The binder covered a patch of the nucleoside phosphorylase domain-containing protein from Bdellovibrio sp. where helical surfaces meet a loop bearing hydrophobic side chains. All structures and binding outcomes described here were computed rather than measured.

Target sequence: MASLDVLLVMALKEESQGQFEAAGLNPFYCGMGAAQAAHYLTRWIFEHQPKQIINLGTAGSRLISTGSLVECTSFIQRVPHSFLPLPSTAIEVKPMTKLKAVRCGSADFVEPDVPITKCEIFDMESYAMAFVCQRMNVKFNAVKYISDQSNKNTMQDWKKNLKLSAAELLSCYREII

Starting sequence of the 63-residue, three-helix minibinder: MIRELTEEDRAILQGYYDYFREYYRKNGGSDENAAAALLYRALYIYDDPRDAYDLYRQFMASQ

Predicted structure:
């Protein structure tokens, strides 16, 4: 039986490339986007009562080089594509690694021309995860591999980088535990 | 102590659920997407996350 103190969460099974399972780990996969992440994290927190959730996954950035591994310490929900209420403030967490600390902006779709004034990296789910964890008093940390530059090549670059991303995330996770 | 779904709670949740179902219908999603969005919104609406989850589950069971 896996430990219930820490839940390892990823959005898509593609992000692990089977490498986590081959290493004897069993990530919980929540799907893409805020609603899916919020739904599954809420259920899993009530079911497993973890002390911490660690999200590993990919993200885009126009400021940070593809191939970089970073830790998110501030989470915002981006506008104008969300039909959910926007929070007035970012959610802040203490870092768990020595990686470069960044601000992450989440949205339910990829935007090639996203303003960079409030975040350095972009994903689809980690703000929702941070929100649920904050609401339910669970420690939350997230590490992201920068898989693309948030431009018109984002999906192609993301797909090309999945194997290296999974390897880097797994190596990072093993150093944490 | 499970919070019971009142008619006021039902009306609130129905309004959001119907809105999310229409949103996802227009944008290539499913009722499952709408249900997930409803729980996310309920965590925003209700002060206690347990209440949000319990009311959500009662509401969805009635759909």
């Amino acid at each position: 039986m896996a430990s219930l103190d820490v839940l390892l969460v990823m959005a898509l099974k593609e992000e692990s490339q089977g490498q986590f399972e081959a290493a004897g780990l069993n990530p919980f996969y929540c799907g893409m986007g805020a609603a899916q992440a919020a739904h599954y994290l809420t259920r899993w927190i009530f079911e497993h009562q973890p002390k911490q959730i660690i999200n590993l996954g990919t993200a885009g950035s126009r400021l940070i080089s593809t191939g970089s591994l970073v830790e998110c310490t501030s989470f915002i929900q981006r506008v104008p594509h969300s039909f959910l209420p926007l929070p007035s403030t970012a959610i802040e967490v203490k870092p768990m690694t020595k990686l470069k600390a960044v601000r992450c902006g989440s949205a339910d779709f990829v935007e090639p021309d996203v303003p960079i004034t409030k975040c350095e990296i972009f994903d689809m789910e980690s703000y929702a995860m941070a929100f649920v964890c904050q609401r339910m008093n669970v420690k939350f940390n997230a590490v992201k591999y920068i898989s693309d530059q948030s431009n018109k090549n984002t999906m192609q670059d993301w797909k090309k980088n999945l194997k290296l991303s999974a390897a880097e995330l797994l190596s990072c996770y093993r150093e944490i535990i | 102590m499970i919070r019971e779904l009142t008619e006021e709670d039902r009306a609130i949740l129905q309004g959001y659920y119907d809105y999310f179902r229409e949103y996802y219908r227009k944008n290539g999603g499913s009722d499952e997407n709408a249900a997930a969005a409803l729980l996310y919104r309920a965590l925003y609406i209700y002060d206690d996350p347990r209440d949000a989850y319990d009311l959500y589950r009662q509401f969805m069971a009635s759909q």

In the starting model, the binder's first helix lay against target Phe83 and Leu84 in the loop. Its second helix ran past target His39 and Phe131, the following turn hydrogen-bonded through its backbone to target Arg135, and its third helix reached target Arg43 and Phe46. Each variant carried substitutions in the binder and was compared with the parent sequence, the best design up to that point.

After Ala36→Arg/Tyr53→Glu, the binder likely bound far more loosely. Ala36 had sat against target Ala35 and His39, and Tyr53 against target Arg43 and Phe46, but the variant could not be placed reliably. Arginine may have been too bulky, or glutamate a poor replacement for an aromatic ring; the pair did not separate these possibilities.

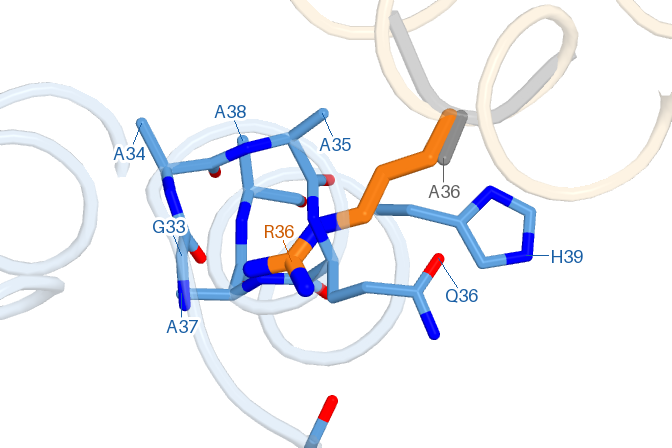
Ala36→Arg, overlaid on the parent's pose near target Ala35 and His39, with the old side chain in gray, the new one in orange and target residues in blue. The close-ups each come from a single predicted structure, whose polar contacts are dashed; the text follows the consensus of the predictions, so the two can differ.

With Asp48→Gln in place, the binder appeared to outbind the parent sequence in the prediction. This loop residue only grazed target Arg135, both before and after. The substitution removed a negative charge, but the contacts did not explain the gain. Gln48 was carried forward.

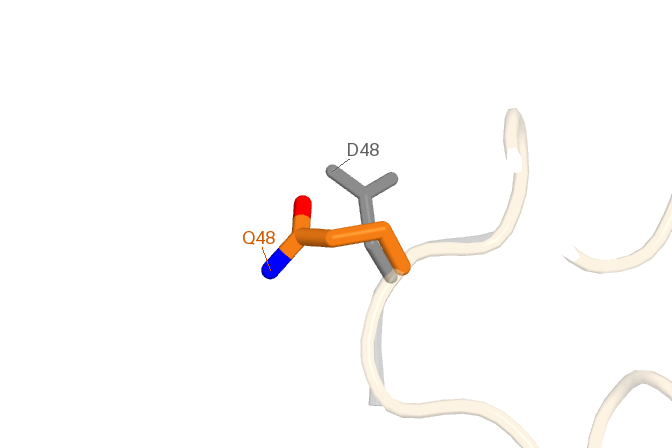
Asp48→Gln, with no target residue near enough to be drawn.

After Ala37→Tyr, the model showed a large loss in affinity. Alanine in the second helix had touched target Phe83, whereas tyrosine reached target Gln77, Val79 and Leu84. Binder Tyr24 and Tyr40 lost Phe83, although Tyr19 picked it up, and binder Leu39 lost target His39. The large ring probably disrupted a close fit that alanine had allowed.

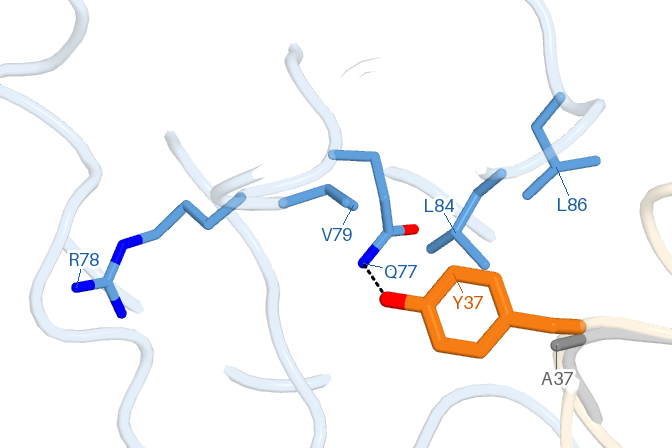
Ala37→Tyr near target Gln77, Val79 and Leu84, with the parent overlaid on the variant's pose.

Tyr56→His was predicted to be beneficial for binding. The tyrosine, in the third helix, had rested on target His39, while the smaller histidine made no persistent contact with the target. That packing was evidently dispensable, though the reason for the gain was unclear. His56 joined Gln48 in the parent sequence.

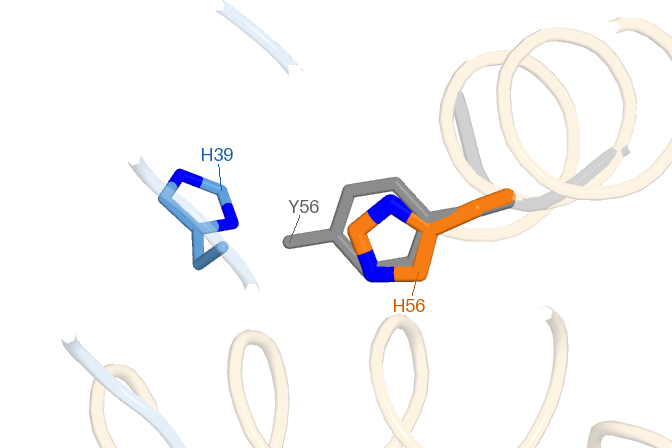
Tyr56→His beside target His39.

Phe20→Leu/Leu39→Met enhanced predicted binding. In the first helix, Leu20 touched target Phe83 and Leu84, where phenylalanine had touched only Phe83 in the parent's model. Met39, in the second helix, kept leucine's contacts with target His39 and Thr42. Binder Tyr16 and Tyr19 gained Leu84, and Tyr23 formed a hydrogen bond to target Ser82. In exchange, binder Tyr40 lost Leu84, Leu43 lost Thr42, and Arg41 lost its hydrogen bond to the Phe83 backbone.

The two flexible, nonpolar side chains may have let the first helix settle better against the target loop, but neither could be credited alone. Both were carried forward.

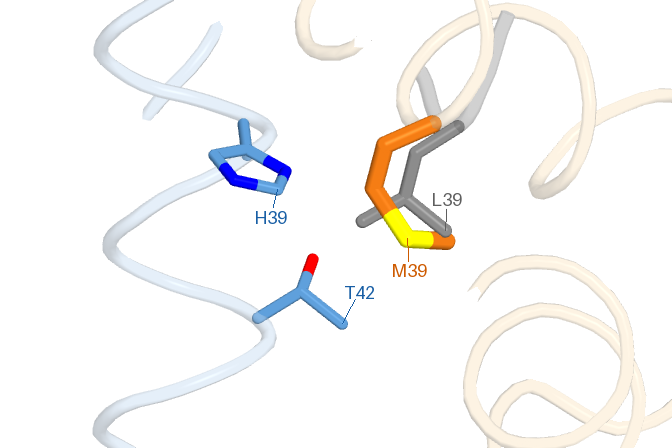
Leu39→Met beside target His39 and Thr42.

Variant Met39→Leu/Tyr53→Leu gave a large computed loss in affinity. Position 39 retained target His39 and Thr42, but Leu53 reached only target Phe46, where tyrosine had also covered Thr42 and Arg43. Despite new packing by binder Arg41, Tyr44 and Pro49, the first helix lost its Tyr16 and Tyr19 contacts with Leu84 and the Tyr23 bond to Ser82. Reduced coverage at position 53 was a plausible cause, though the reversion at 39 may have contributed.

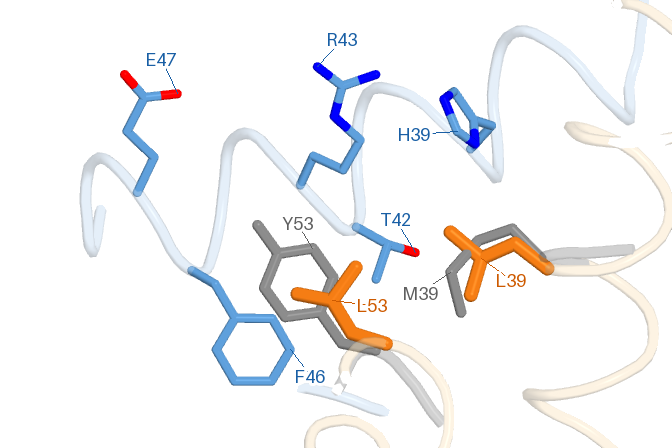
Met39→Leu/Tyr53→Leu near target His39, Thr42, Arg43 and Phe46.

After Tyr40→Glu/Arg41→His, binding was likely far weaker. Binder Tyr40 had nestled among target Ala34, Ala38, His81, Phe83, Leu86, Ala128 and Phe131, with a hydrogen bond to His81, while Arg41 had lain on target Leu84 and Leu86. No dependable binding mode emerged. Burying a carboxylate in this mostly nonpolar pocket would be costly, although the histidine's share was unknown.

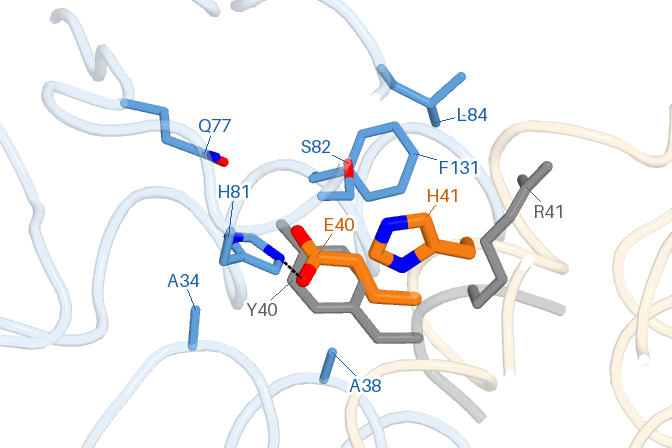
Tyr40→Glu/Arg41→His near target Ala34, Ala38, His81, Leu84 and Phe131.

With Leu43→Arg, the modelled binder fell far short of the parent sequence. Leucine, at the end of the second helix, had leaned on target Phe131 and hydrogen-bonded through its backbone to target Arg135. The variant's placement was uncertain. Arginine could in principle make the same backbone bond, so the likelier problem was a positive charge in a nonpolar site next to Arg135.

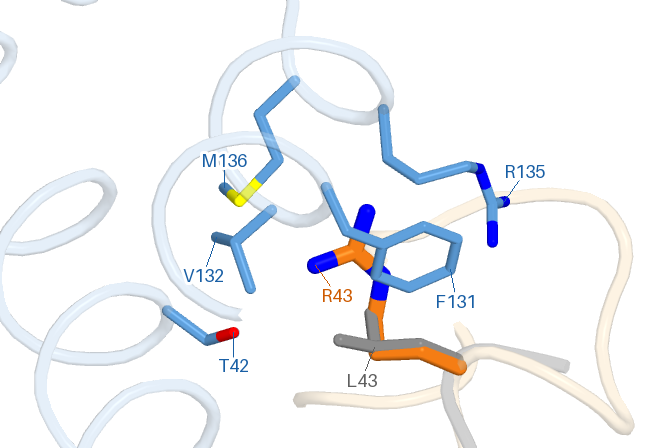
Leu43→Arg, overlaid on the parent's pose near target Thr42, Phe131 and Arg135.

After Tyr53→Met, predicted affinity dropped sharply. Like leucine, methionine kept target Phe46 but gave up Thr42 and Arg43. The same first-helix contacts with Leu84 and Ser82 disappeared, and new ones from binder Tyr19, Tyr40 and Arg41 did not compensate. This single substitution suggested that hydrophobicity was not enough at position 53, and that the broad ring helped seat the whole binder.

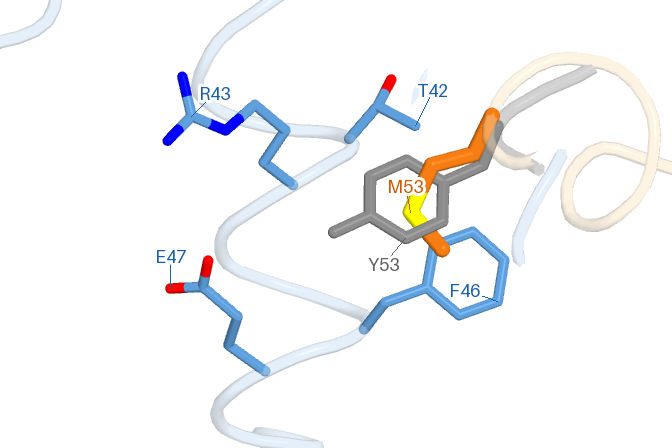
Tyr53→Met near target Thr42, Arg43 and Phe46.

Tyr40→Arg/Arg50→Lys was predicted to be strongly detrimental. The binder shifted, and Arg40 formed salt bridges with target Glu168 and Glu175, away from the tyrosine's pocket. Lys50, in the third helix, lacked arginine's contact with target Phe46, while binder Leu20 lost Phe83 and Tyr23 lost Ser82. The salt bridges looked like a sign of displacement from the original site.

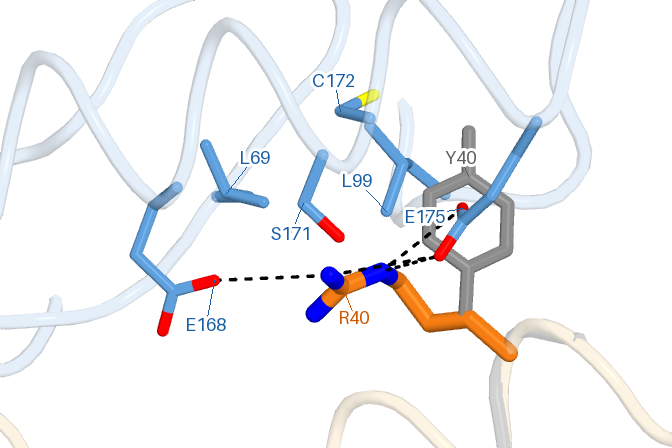
Tyr40→Arg near target Glu168 and Glu175, with the parent overlaid on the variant's pose.

Leu20→Val/Leu43→Val greatly diminished computed binding. The leucines had reached target Phe83 and Leu84 from position 20 and target Phe131 from position 43, and without them the model found no trustworthy arrangement. Valine is shorter and less favorable in helices, which could have mattered at either site.

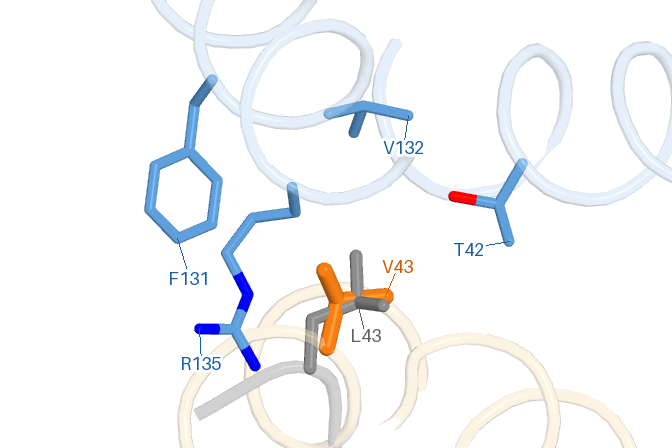
Leu43→Val near target Thr42, Phe131, Val132 and Arg135.

Variant Leu20→Tyr/Tyr40→Glu brought a steep fall in predicted affinity. It altered both the contact with target Phe83 and Leu84 and the pocket beside target His81, and its position on the target was unresolved. Both variants containing Glu40 had now behaved this way, so little could be concluded about Tyr20.

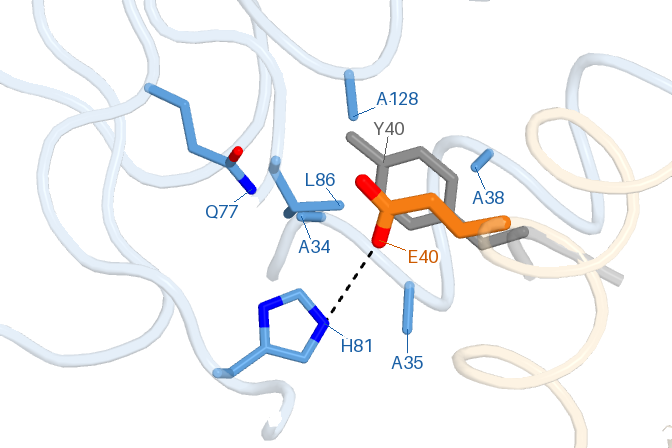
Tyr40→Glu near target Ala34, Ala38, His81, Leu86 and Ala128.

After Tyr24→Arg/Arg50→Met, the binder likely held the target far less tightly. Tyr24 had packed against target Phe83 and Arg50 against target Phe46, at opposite ends of the interface. No credible complex was obtained. Losing the aromatic partner of Phe83 may have been responsible, but Met50 could not be ruled out.

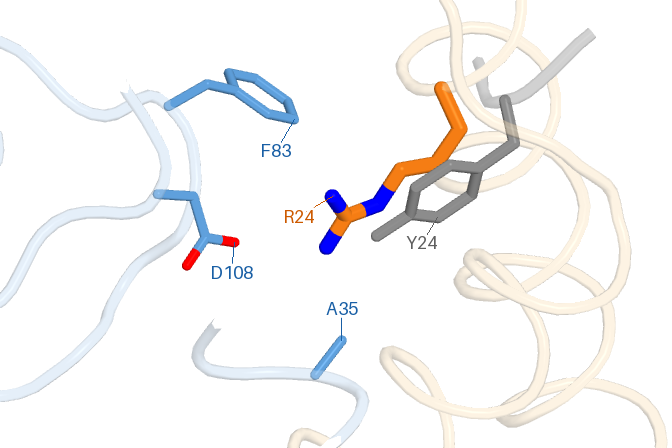
Tyr24→Arg near target Ala35, Phe83 and Asp108.

With Met39→Leu/Tyr40→Val, the binder appeared in the model to underperform the parent sequence badly. Leu39 still touched target His39 and Thr42, but Val40 retained only target Phe83 and Phe131 and could not hydrogen-bond to His81. Binder Tyr23, Tyr24 and Asn27 gained target Phe109, while the first-helix contacts with Leu84 from Tyr16 and Tyr19, and the bond to Ser82, were lost. An underfilled pocket was a likely contributor.

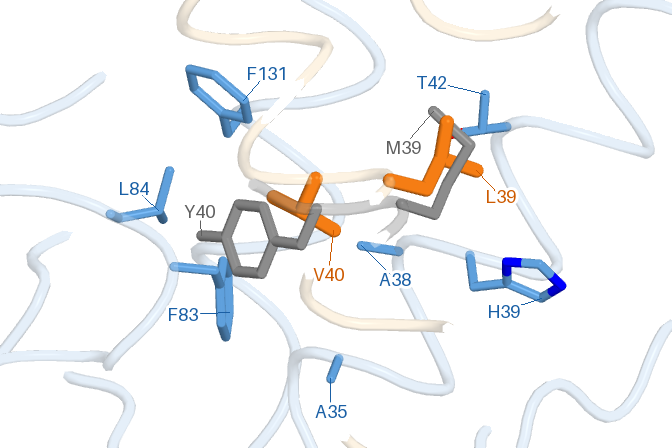
Met39→Leu/Tyr40→Val near target His39, Thr42, Phe83 and Phe131.

After Tyr19→Met/Tyr23→His, the model showed a loss in affinity, milder than the earlier ones. Met19 touched target Phe83 in place of Leu84. His23 kept Phe83 but lost both packing and hydrogen bonding with target Ser82, perhaps because it was shorter. A hydrogen bond from binder Glu32 to the target's own Tyr40 also disappeared. The loss could not be assigned to either substitution.

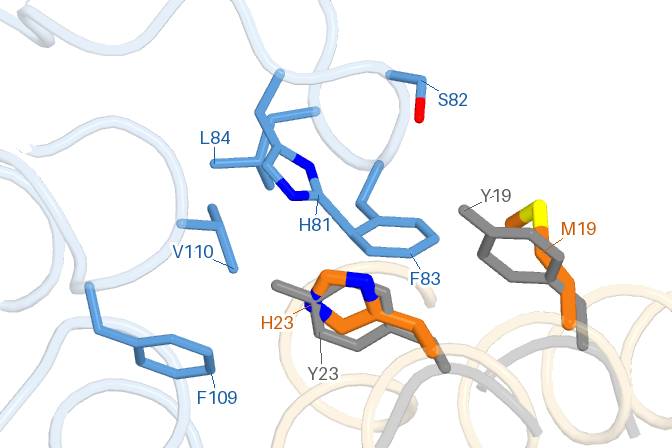
Tyr19→Met/Tyr23→His near target Ser82, Phe83 and Leu84.

Tyr40→Ile was predicted to be highly detrimental. Isoleucine touched target Ala34, Ala38, Leu84 and Leu86, but missed His81, Phe83, Ala128 and Phe131. The first helix again rearranged, trading contacts with Leu84 and Ser82 for Phe83 and Phe109. Here position 40 changed alone, and the result suggested that the pocket needed tyrosine's reach, its ring and possibly its hydroxyl.

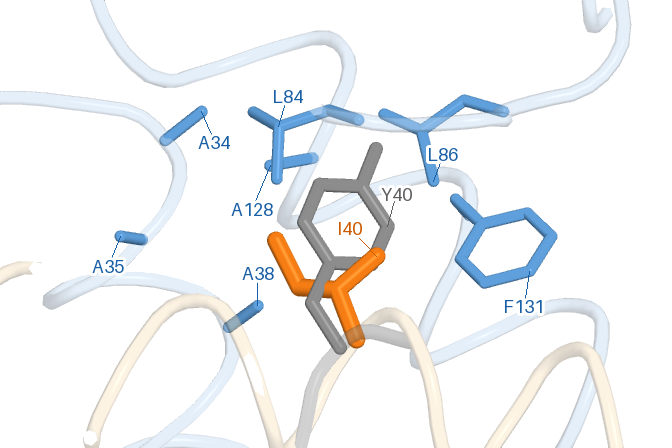
Tyr40→Ile near target Ala34, Ala38, Leu84, Leu86 and Phe131.

Tyr24→Asn/Met39→Ile sharply diminished predicted binding. The parent had contacted target Phe83 through Tyr24 and target His39 and Thr42 through Met39, whereas the variant had no well-defined binding mode. Small, polar asparagine would cover Phe83 poorly, and β-branched isoleucine may have suited the helix less well, but their effects were not separated.

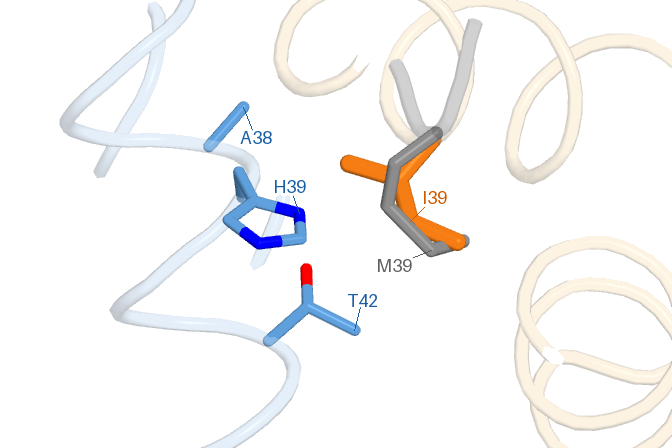
Met39→Ile near target Ala38, His39 and Thr42.

The best design overall carried Phe20→Leu/Leu39→Met/Asp48→Gln/Tyr56→His. It had a confidently modelled interface and was predicted to bind far better than the starting design.

Final sequence: MIRELTEEDRAILQGYYDYLREYYRKNGGSDENAAAALMYRALYIYDQPRDAYDLHRQFMASQ

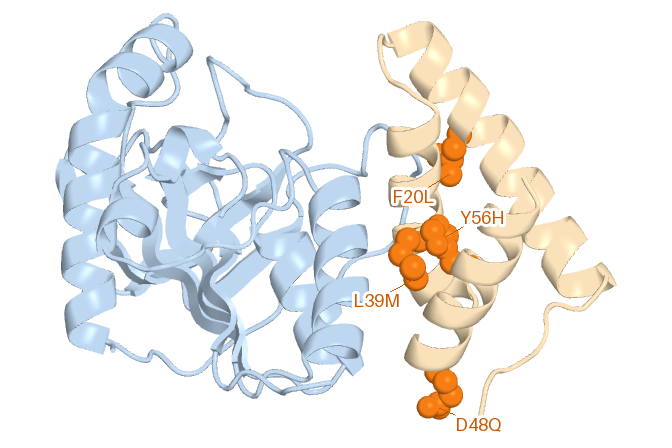
The final complex, with the target in pale blue, the binder in pale orange and the side chains that differ from the start as orange spheres.

The predictions favored two binder tyrosines most clearly: Tyr40, filling the pocket between target Ala38, His81 and Phe131, and Tyr53, spanning target Thr42, Arg43 and Phe46. They also favored a small residue at binder position 37 against target Phe83, and leucine at 43 against target Phe131, with the adjoining backbone bonded to target Arg135. On evidence from paired substitutions only, they preferred Leu20 with Met39, and tyrosines at 19, 23 and 24 around target Ser82, Phe83 and Leu84. Gln48 and His56 helped for reasons the contacts did not reveal.

The substitutions to avoid, by these predictions, were aliphatic replacements for the two central tyrosines, bulk at position 37 and charge at 43, and probably charge at 40 as well. New contacts elsewhere did not make up for disturbing this largely nonpolar fit.